Reshaping a minibinder against an Asgard HEPN domain protein

The target was a HEPN domain-containing protein from the Asgard group: MFDTEEYNRWMNEANNTFKSAIVDKENGFYNWCCFKCHQAAEFAIKALLYGLGSTPFGNSLTKMVNDLKNQKMNVSLILTSCKKLDLHYIPSRYPNAHPTGSPFEYHDEKIAGDALENAKKILDFVEENKK

The starting design was a minibinder of 81 residues: SEEEKKKRLEEVYKIALELLEFAVKELPEEKAEENLKELLEAVPPVVRMMAEDFRVEATEEEVEKIAERITKKLKKTFAKR

Co-folded model of the target and the binder:
Amino acid sequence: MFDTEEYNRWMNEANNTFKSAIVDKENGFYNWCCFKCHQAAEFAIKALLYGLGSTPFGNSLTKMVNDLKNQKMNVSLILTSCKKLDLHYIPSRYPNAHPTGSPFEYHDEKIAGDALENAKKILDFVEENKK
Amino acid sequence: SEEEKKKRLEEVYKIALELLEFAVKELPEEKAEENLKELLEAVPPVVRMMAEDFRVEATEEEVEKIAERITKKLKKTFAKR
Repeated sequence: MFDTEEYNRWMNEANNTFKSAIVDKENGFYNWCCFKCHQAAEFAIKALLYGLGSTPFGNSLTKMVNDLKNQKMNVSLILTSCKKLDLHYIPSRYPNAHPTGSPFEYHDEKIAGDALENAKKILDFVEENKK
Repeated sequence: SEEEKKKRLEEVYKIALELLEFAVKELPEEKAEENLKELLEAVPPVVRMMAEDFRVEATEEEVEKIAERITKKLKKTFAKR
């Protein structure tokens, strides 16, 4: 049976974090926008996994969306979005990982907007696929 | 346990590889080889970050072995694009 209470706890946090990401982009905090987009998507995917009775492992969206696929959910609509957000997450959380020249290192307004769009796709997907 | 650590390290490899292969496919056609060299330099730090996320203590030797496996695959993926 789907655990609606656990789902709602995590999804509420996802929605709040997404709203905060929008505010960060509006104020020019593009790194924080991208970080919060990843966090919002993480909370949303965890909401679905916990609702289904799974215990998600790790913080990678790519890993967790594959967990949903292994449970026979069609995740094709969000797989690319998960990978894009994971790539933003790496430099925003680990500033020493690759300091310069990386295609995923620099955050500007266009990249923050892309992160918001991809996080929104994931949040919408989760809402449409909850039990 | 040592068996559980090996399982987590293999998951680190698989997820890091999937993510980095996506990054290789997204490299711009302009200066693709130069950008590949920079991407390949990020492989060991990405492996370290994933190991931390998966809460597995990877030694530097283990990180280097995983990074080498990933690098070989990324070069093949790049050659096929």

The target site combined a hydrophobic stretch, including Leu87, Ile90, Pro91, Tyr94 and Phe104, with lysines at 63, 83 and 84 and a loop from Phe57 to Ser60. The binder's first helix laid Ile15, Glu18, Leu19 and Phe22 across the lysines and Leu87, while its second helix met Ile90, Tyr94 and the nearby loops. All structures and outcomes here came from computed predictions, not from measurements.

The binder bearing A23L was predicted to engage the target less tightly than the starting design, which remained the running best. The larger side chain kept target Leu87 and reached Phe104, but binder Leu19 left Leu87 and binder Glu18 lost its hydrogen bond to target Asn66. The bulk may have unseated the first helix.

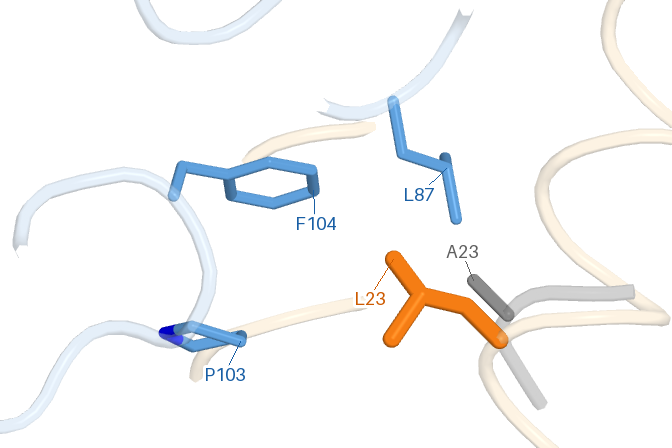
A23L beside target Leu87, Pro103 and Phe104, with the old side chain gray, the new one orange and target residues blue. Dashes in these pictures mark polar contacts in a single prediction; the text counts only contacts that most of the models share.

Binding was evaluated for A23G with V46A, which helped in the prediction, and both were carried forward. The smaller residues only grazed their former target partners, Leu87 and Ile90. In exchange, binder Leu27 met target Pro103 and Phe104, and binder Asn35 met Pro103. Trimming perhaps let the helices settle closer, though neither replacement could be credited alone.

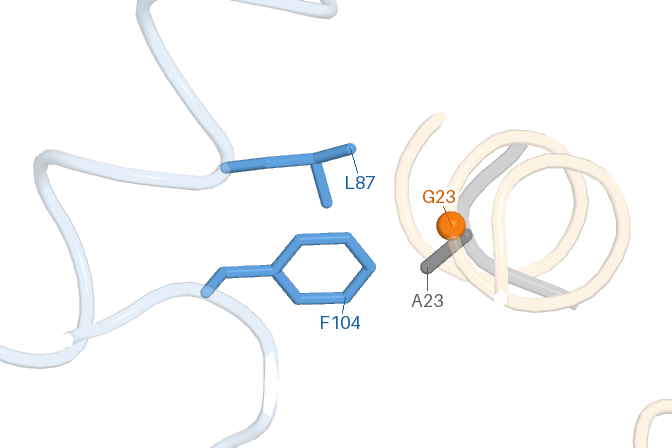
A23G beside target Leu87 and Phe104.

According to the structural model, F22E left binding about the same, so it was not kept. Phenylalanine had covered target Thr80, Lys83, Lys84 and Leu87, whereas glutamate retained Lys83 and Leu87. A new salt bridge from binder Glu26 to target Lys84 may have offset the lost packing.

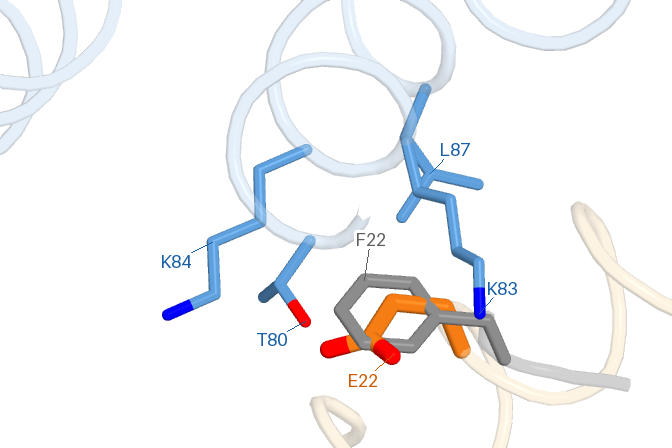
F22E with target Thr80, Lys83, Lys84 and Leu87.

With I15T and F22N, the binder was predicted to underperform the running best by a wide margin. No reliable arrangement of the complex emerged. Ile15 had rested on target Thr62, Lys63 and Asn66, so making both it and Phe22 small and polar probably removed too much nonpolar surface.

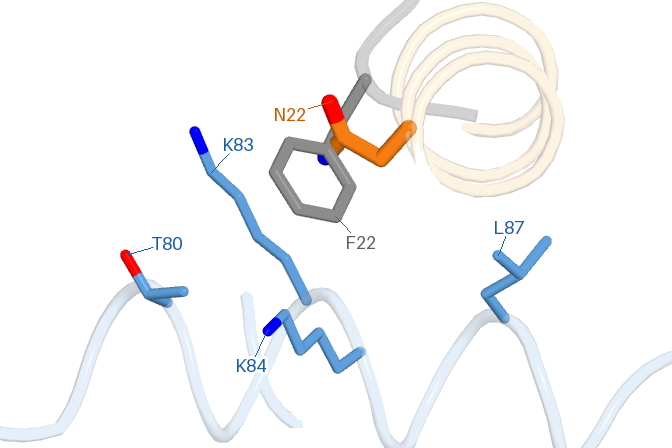
F22N with target Thr80, Lys83, Lys84 and Leu87.

In the variant combining G23E and E38Q, interaction with the target was expected to be strongly disfavoured. Glu23 formed a salt bridge with target Arg93, while position 38 drifted from the edge of the target's Gly101 loop toward Arg93 and Tyr94. The binder shifted, losing packing from its Leu19 and Leu27, which the new charge pairing apparently could not repay.

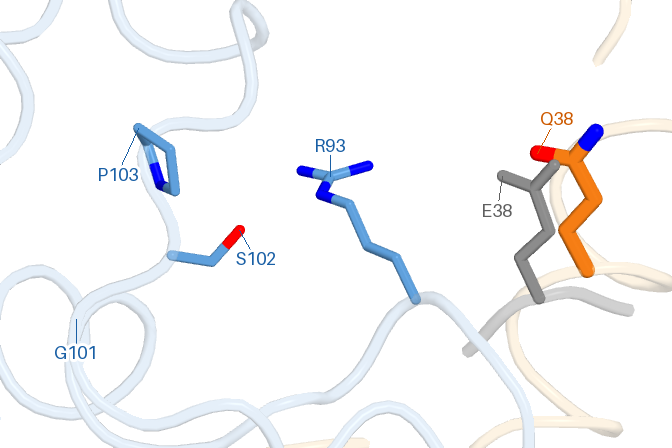
E38Q near target Arg93, Gly101, Ser102 and Pro103.

The binder bearing D53S and R55Q was predicted to engage the target more tightly than the running best, and took its place. Like aspartate, Ser53 hydrogen bonded to the backbone of target Asn59 and Ser60, but it packed against Lys63 instead of Gly58. Binder Met50 also reached Lys63, and Gln55 lay on target Phe57 as arginine had. Neither charge seemed necessary for holding this loop, though the two effects were not separated.

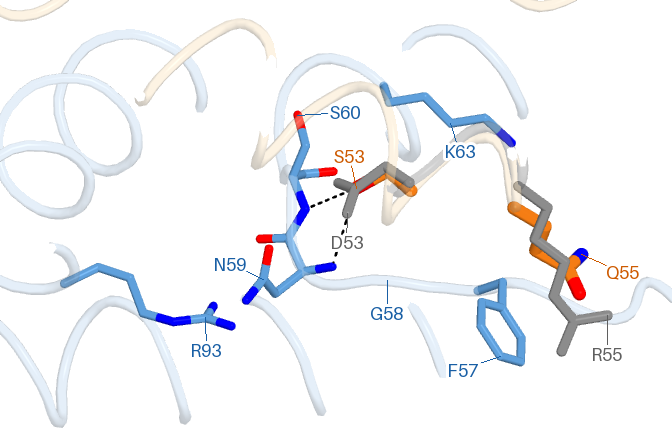
D53S and R55Q with target Phe57, Gly58, Asn59, Ser60 and Lys63.

The pairing of L20R and G23S hurt predicted binding badly. Leu20 had only brushed target Leu87, whereas arginine hydrogen bonded to the backbone of target Ala97, and Ser23 made little contact. The binder moved, pulling its Leu27 and Asn35 off target Pro103 and its Leu39 off Phe104, a likely source of the loss.

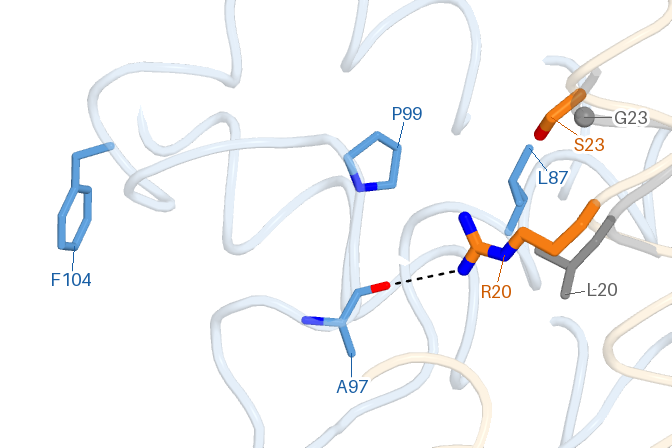
L20R and G23S with target Leu87, Ala97, Pro99 and Phe104.

According to the structural model, A42L increased binding, and it joined the running best. Alanine on the second helix had scarcely reached target Ile90, while leucine packed against Pro91. The longer hydrophobic side chain plausibly filled spare room without disturbing other contacts.

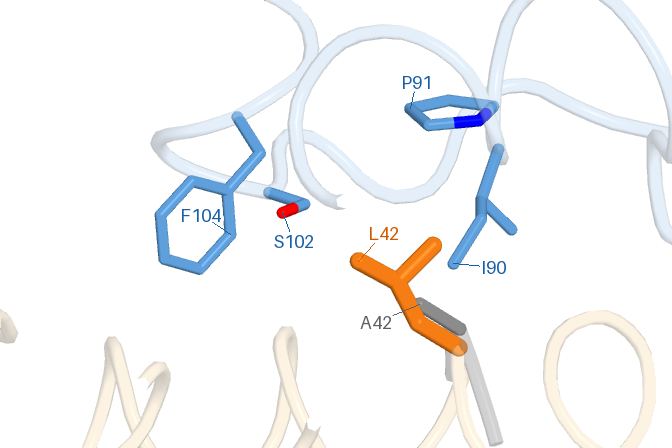
A42L among target Ile90, Pro91, Ser102 and Phe104.

When I15M was assessed, the modelled binder performed like the running best, so isoleucine stayed. Methionine kept target Thr62 and Lys63 and added Asn66, but binder Glu18 lost its hydrogen bond to that same asparagine. Gain and loss may have cancelled.

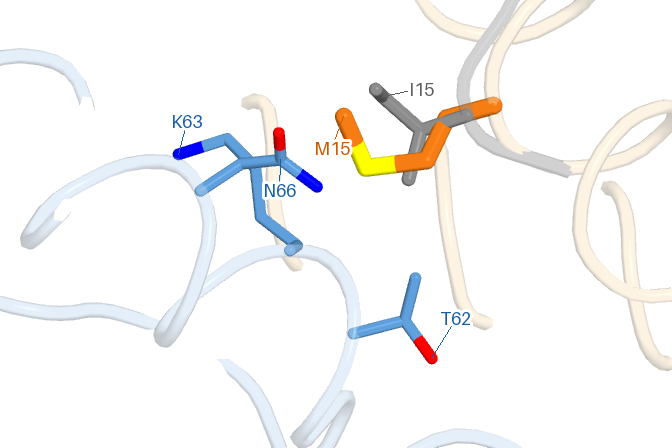
I15M beside target Thr62, Lys63 and Asn66.

Under the F22Y variant, predicted interaction with the target was essentially unaffected, and phenylalanine was retained. Tyrosine covered the same target residues, Thr80, Lys83, Lys84 and Leu87, suggesting that the ring did the work and the hydroxyl added little.

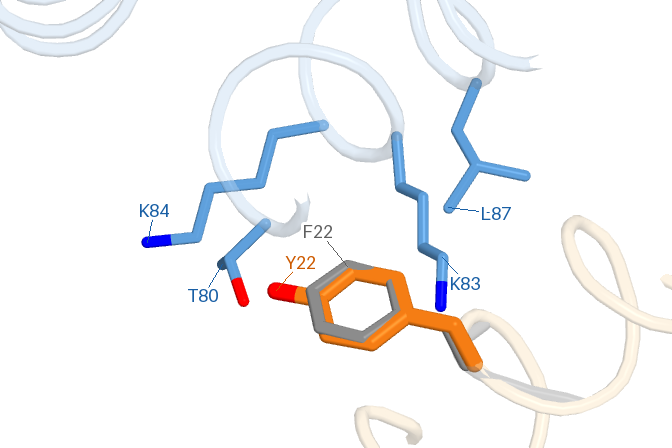
F22Y with target Thr80, Lys83, Lys84 and Leu87.

The binder bearing L42F was computed to hold the target less tightly than the running best. The ring kept target Pro91 and added Ala97, but binder Pro45, about a helical turn away, came off target Ile90. With alanine also poorer than leucine, this space appeared to suit an intermediate size.

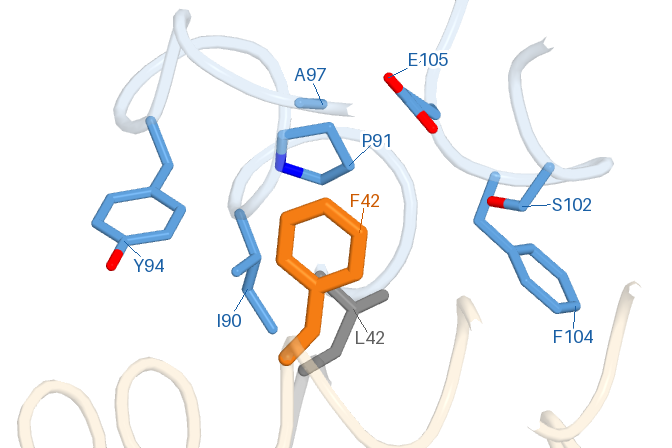
L42F among target Ile90, Pro91, Tyr94, Ala97 and Phe104.

Binding was evaluated for F22A with F54H, which hurt it severely in the prediction and left the binder's placement uncertain. Alanine removed the ring covering target Lys83 and Leu87, and histidine made the ring that had met target Lys63 more polar. Lysine stems offer nonpolar surface, so either replacement could have cost useful packing.

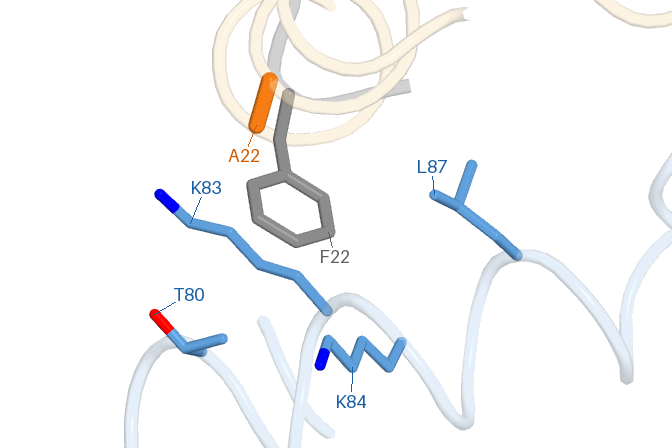
F22A, laid onto the earlier design's pose, with target Thr80, Lys83, Lys84 and Leu87.

According to the structural model, P45E sharply decreased binding, and no dependable complex was found. Proline had sat against target Ile90 and Tyr94. A carboxylate is costly to strip of water, which probably made it a poor match for that hydrophobic surface.

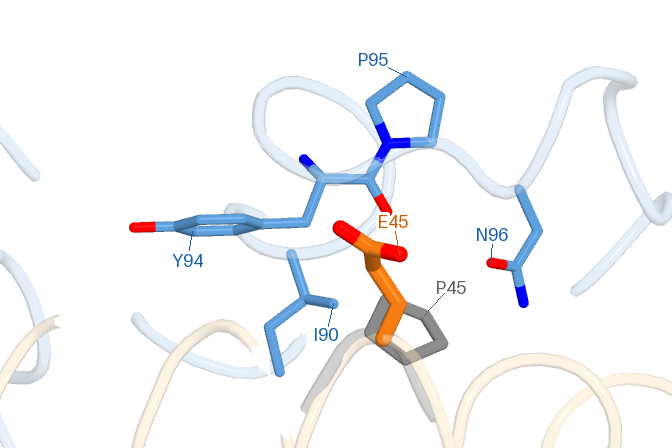
P45E, laid onto the earlier design's pose, with target Ile90, Tyr94, Pro95 and Asn96.

With E38R and S53E, the binder was predicted to underperform the running best. Arg38 traded target Gly101 and Ser102 for Pro103 and a hydrogen bond to the Thr100 backbone. Glu53 left target Lys63 and spread along Gly58 to Ser60, still bonding to the backbone. Between them, binder Leu42, Pro45 and Met49 lost target Pro91, Ile90 and Tyr89 respectively, so gains at the edges seemed to come at the centre's expense.

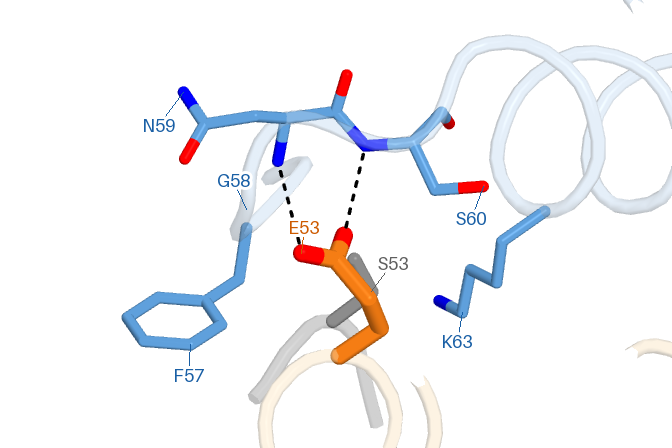
S53E with target Phe57, Gly58, Asn59, Ser60 and Lys63.

In the variant carrying P45D and F54Y, interaction was expected to be heavily disfavoured, and the binder could not be placed with confidence. Another acid where proline had met target Ile90 and Tyr94 echoed P45E, although the tyrosine at the position facing target Lys63 may also have contributed.

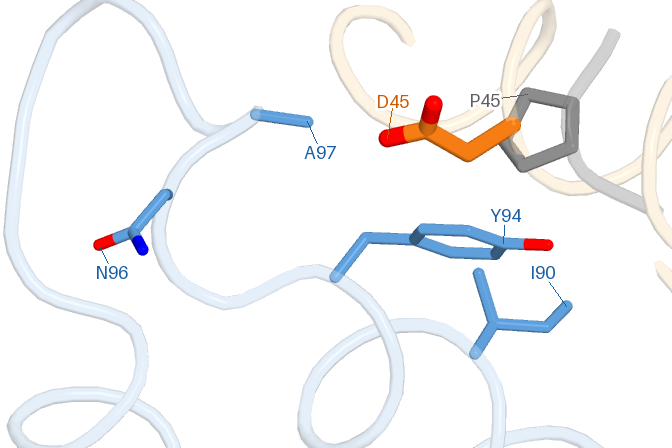
P45D near target Ile90, Tyr94, Asn96 and Ala97.

The binder bearing L39Y and S53L was predicted to engage the target far less tightly than the running best. Leu39 had contacted target Phe104, and Ser53 had hydrogen bonded to the target's Ser60 backbone. Both replacements added bulk, but without a trustworthy structure, crowding remained only a guess.

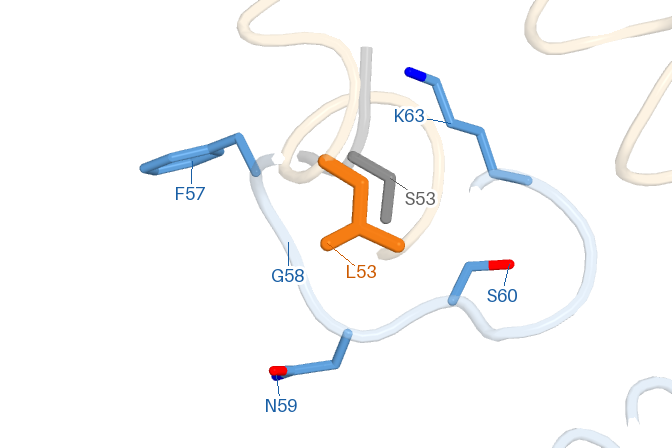
S53L, laid onto the earlier design's pose, with target Phe57 to Ser60 and Lys63.

Together, I15W and F22D hurt computed binding greatly. Tryptophan kept target Thr62 and Lys63 and added Asn66, while binder Glu18 lost its hydrogen bond there, as with I15M. Asp22 exchanged the ring's broad packing for a salt bridge to target Lys83. Either change could have contributed.

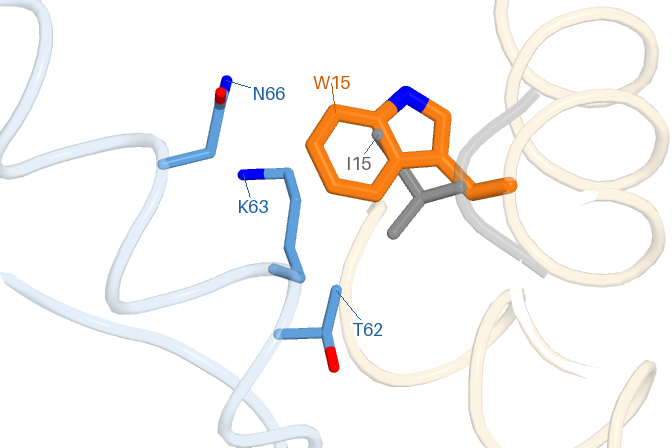
I15W beside target Thr62, Lys63 and Asn66.

According to the structural model, F22D alone decreased binding, though less drastically, implying that tryptophan had added to the damage. Aspartate packed and formed a salt bridge with target Lys83 but gave up Thr80, Lys84 and Leu87. The longer glutamate had kept Leu87 and been tolerated in an earlier design, so reach seemed to matter more than charge.

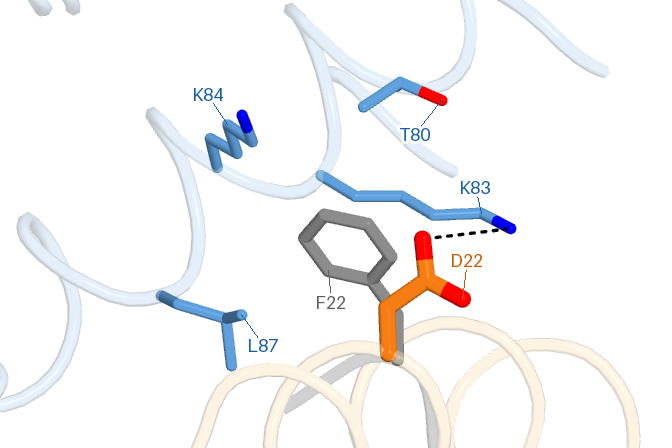
F22D with target Thr80, Lys83, Lys84 and Leu87.

The overall best design carried A23G, A42L, V46A, D53S and R55Q. It was predicted to bind far better than the start, with a confidently modelled interface.

Its sequence was: SEEEKKKRLEEVYKIALELLEFGVKELPEEKAEENLKELLELVPPAVRMMAESFQVEATEEEVEKIAERITKKLKKTFAKR

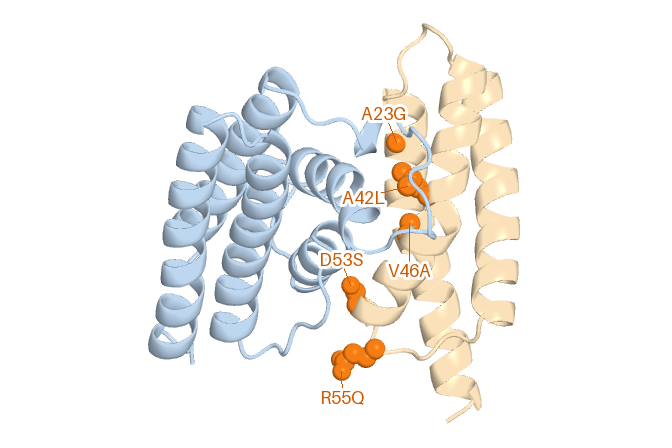
The whole final complex, with the target pale blue, the binder pale orange and side chains that differ from the start as orange spheres.

On the binder's first helix, the predictions favoured isoleucine or methionine at 15 against target Thr62 and Lys63, and a residue at 22 long enough to span target Lys83 and Leu87, whether phenylalanine, tyrosine or glutamate. Binder Glu18 and Leu19 supported that face but were never varied. Small residues at 23 and 46 were favoured as a pair.

On the second helix, they favoured a nonpolar centre, with Leu42 on target Pro91 and with Pro45 and the unvaried Met49 on target Ile90 and Tyr94. Binder Leu39 and Phe54 flanked it, and the neutral, polar pair of Ser53 and Gln55 suited the target's Phe57 to Ser60 loop. The predictions argued against acid at binder position 45, bulk at 23, phenylalanine at 42 and aspartate at 22, and against salt bridges or hydrogen bonds gained at the cost of the central hydrophobic packing.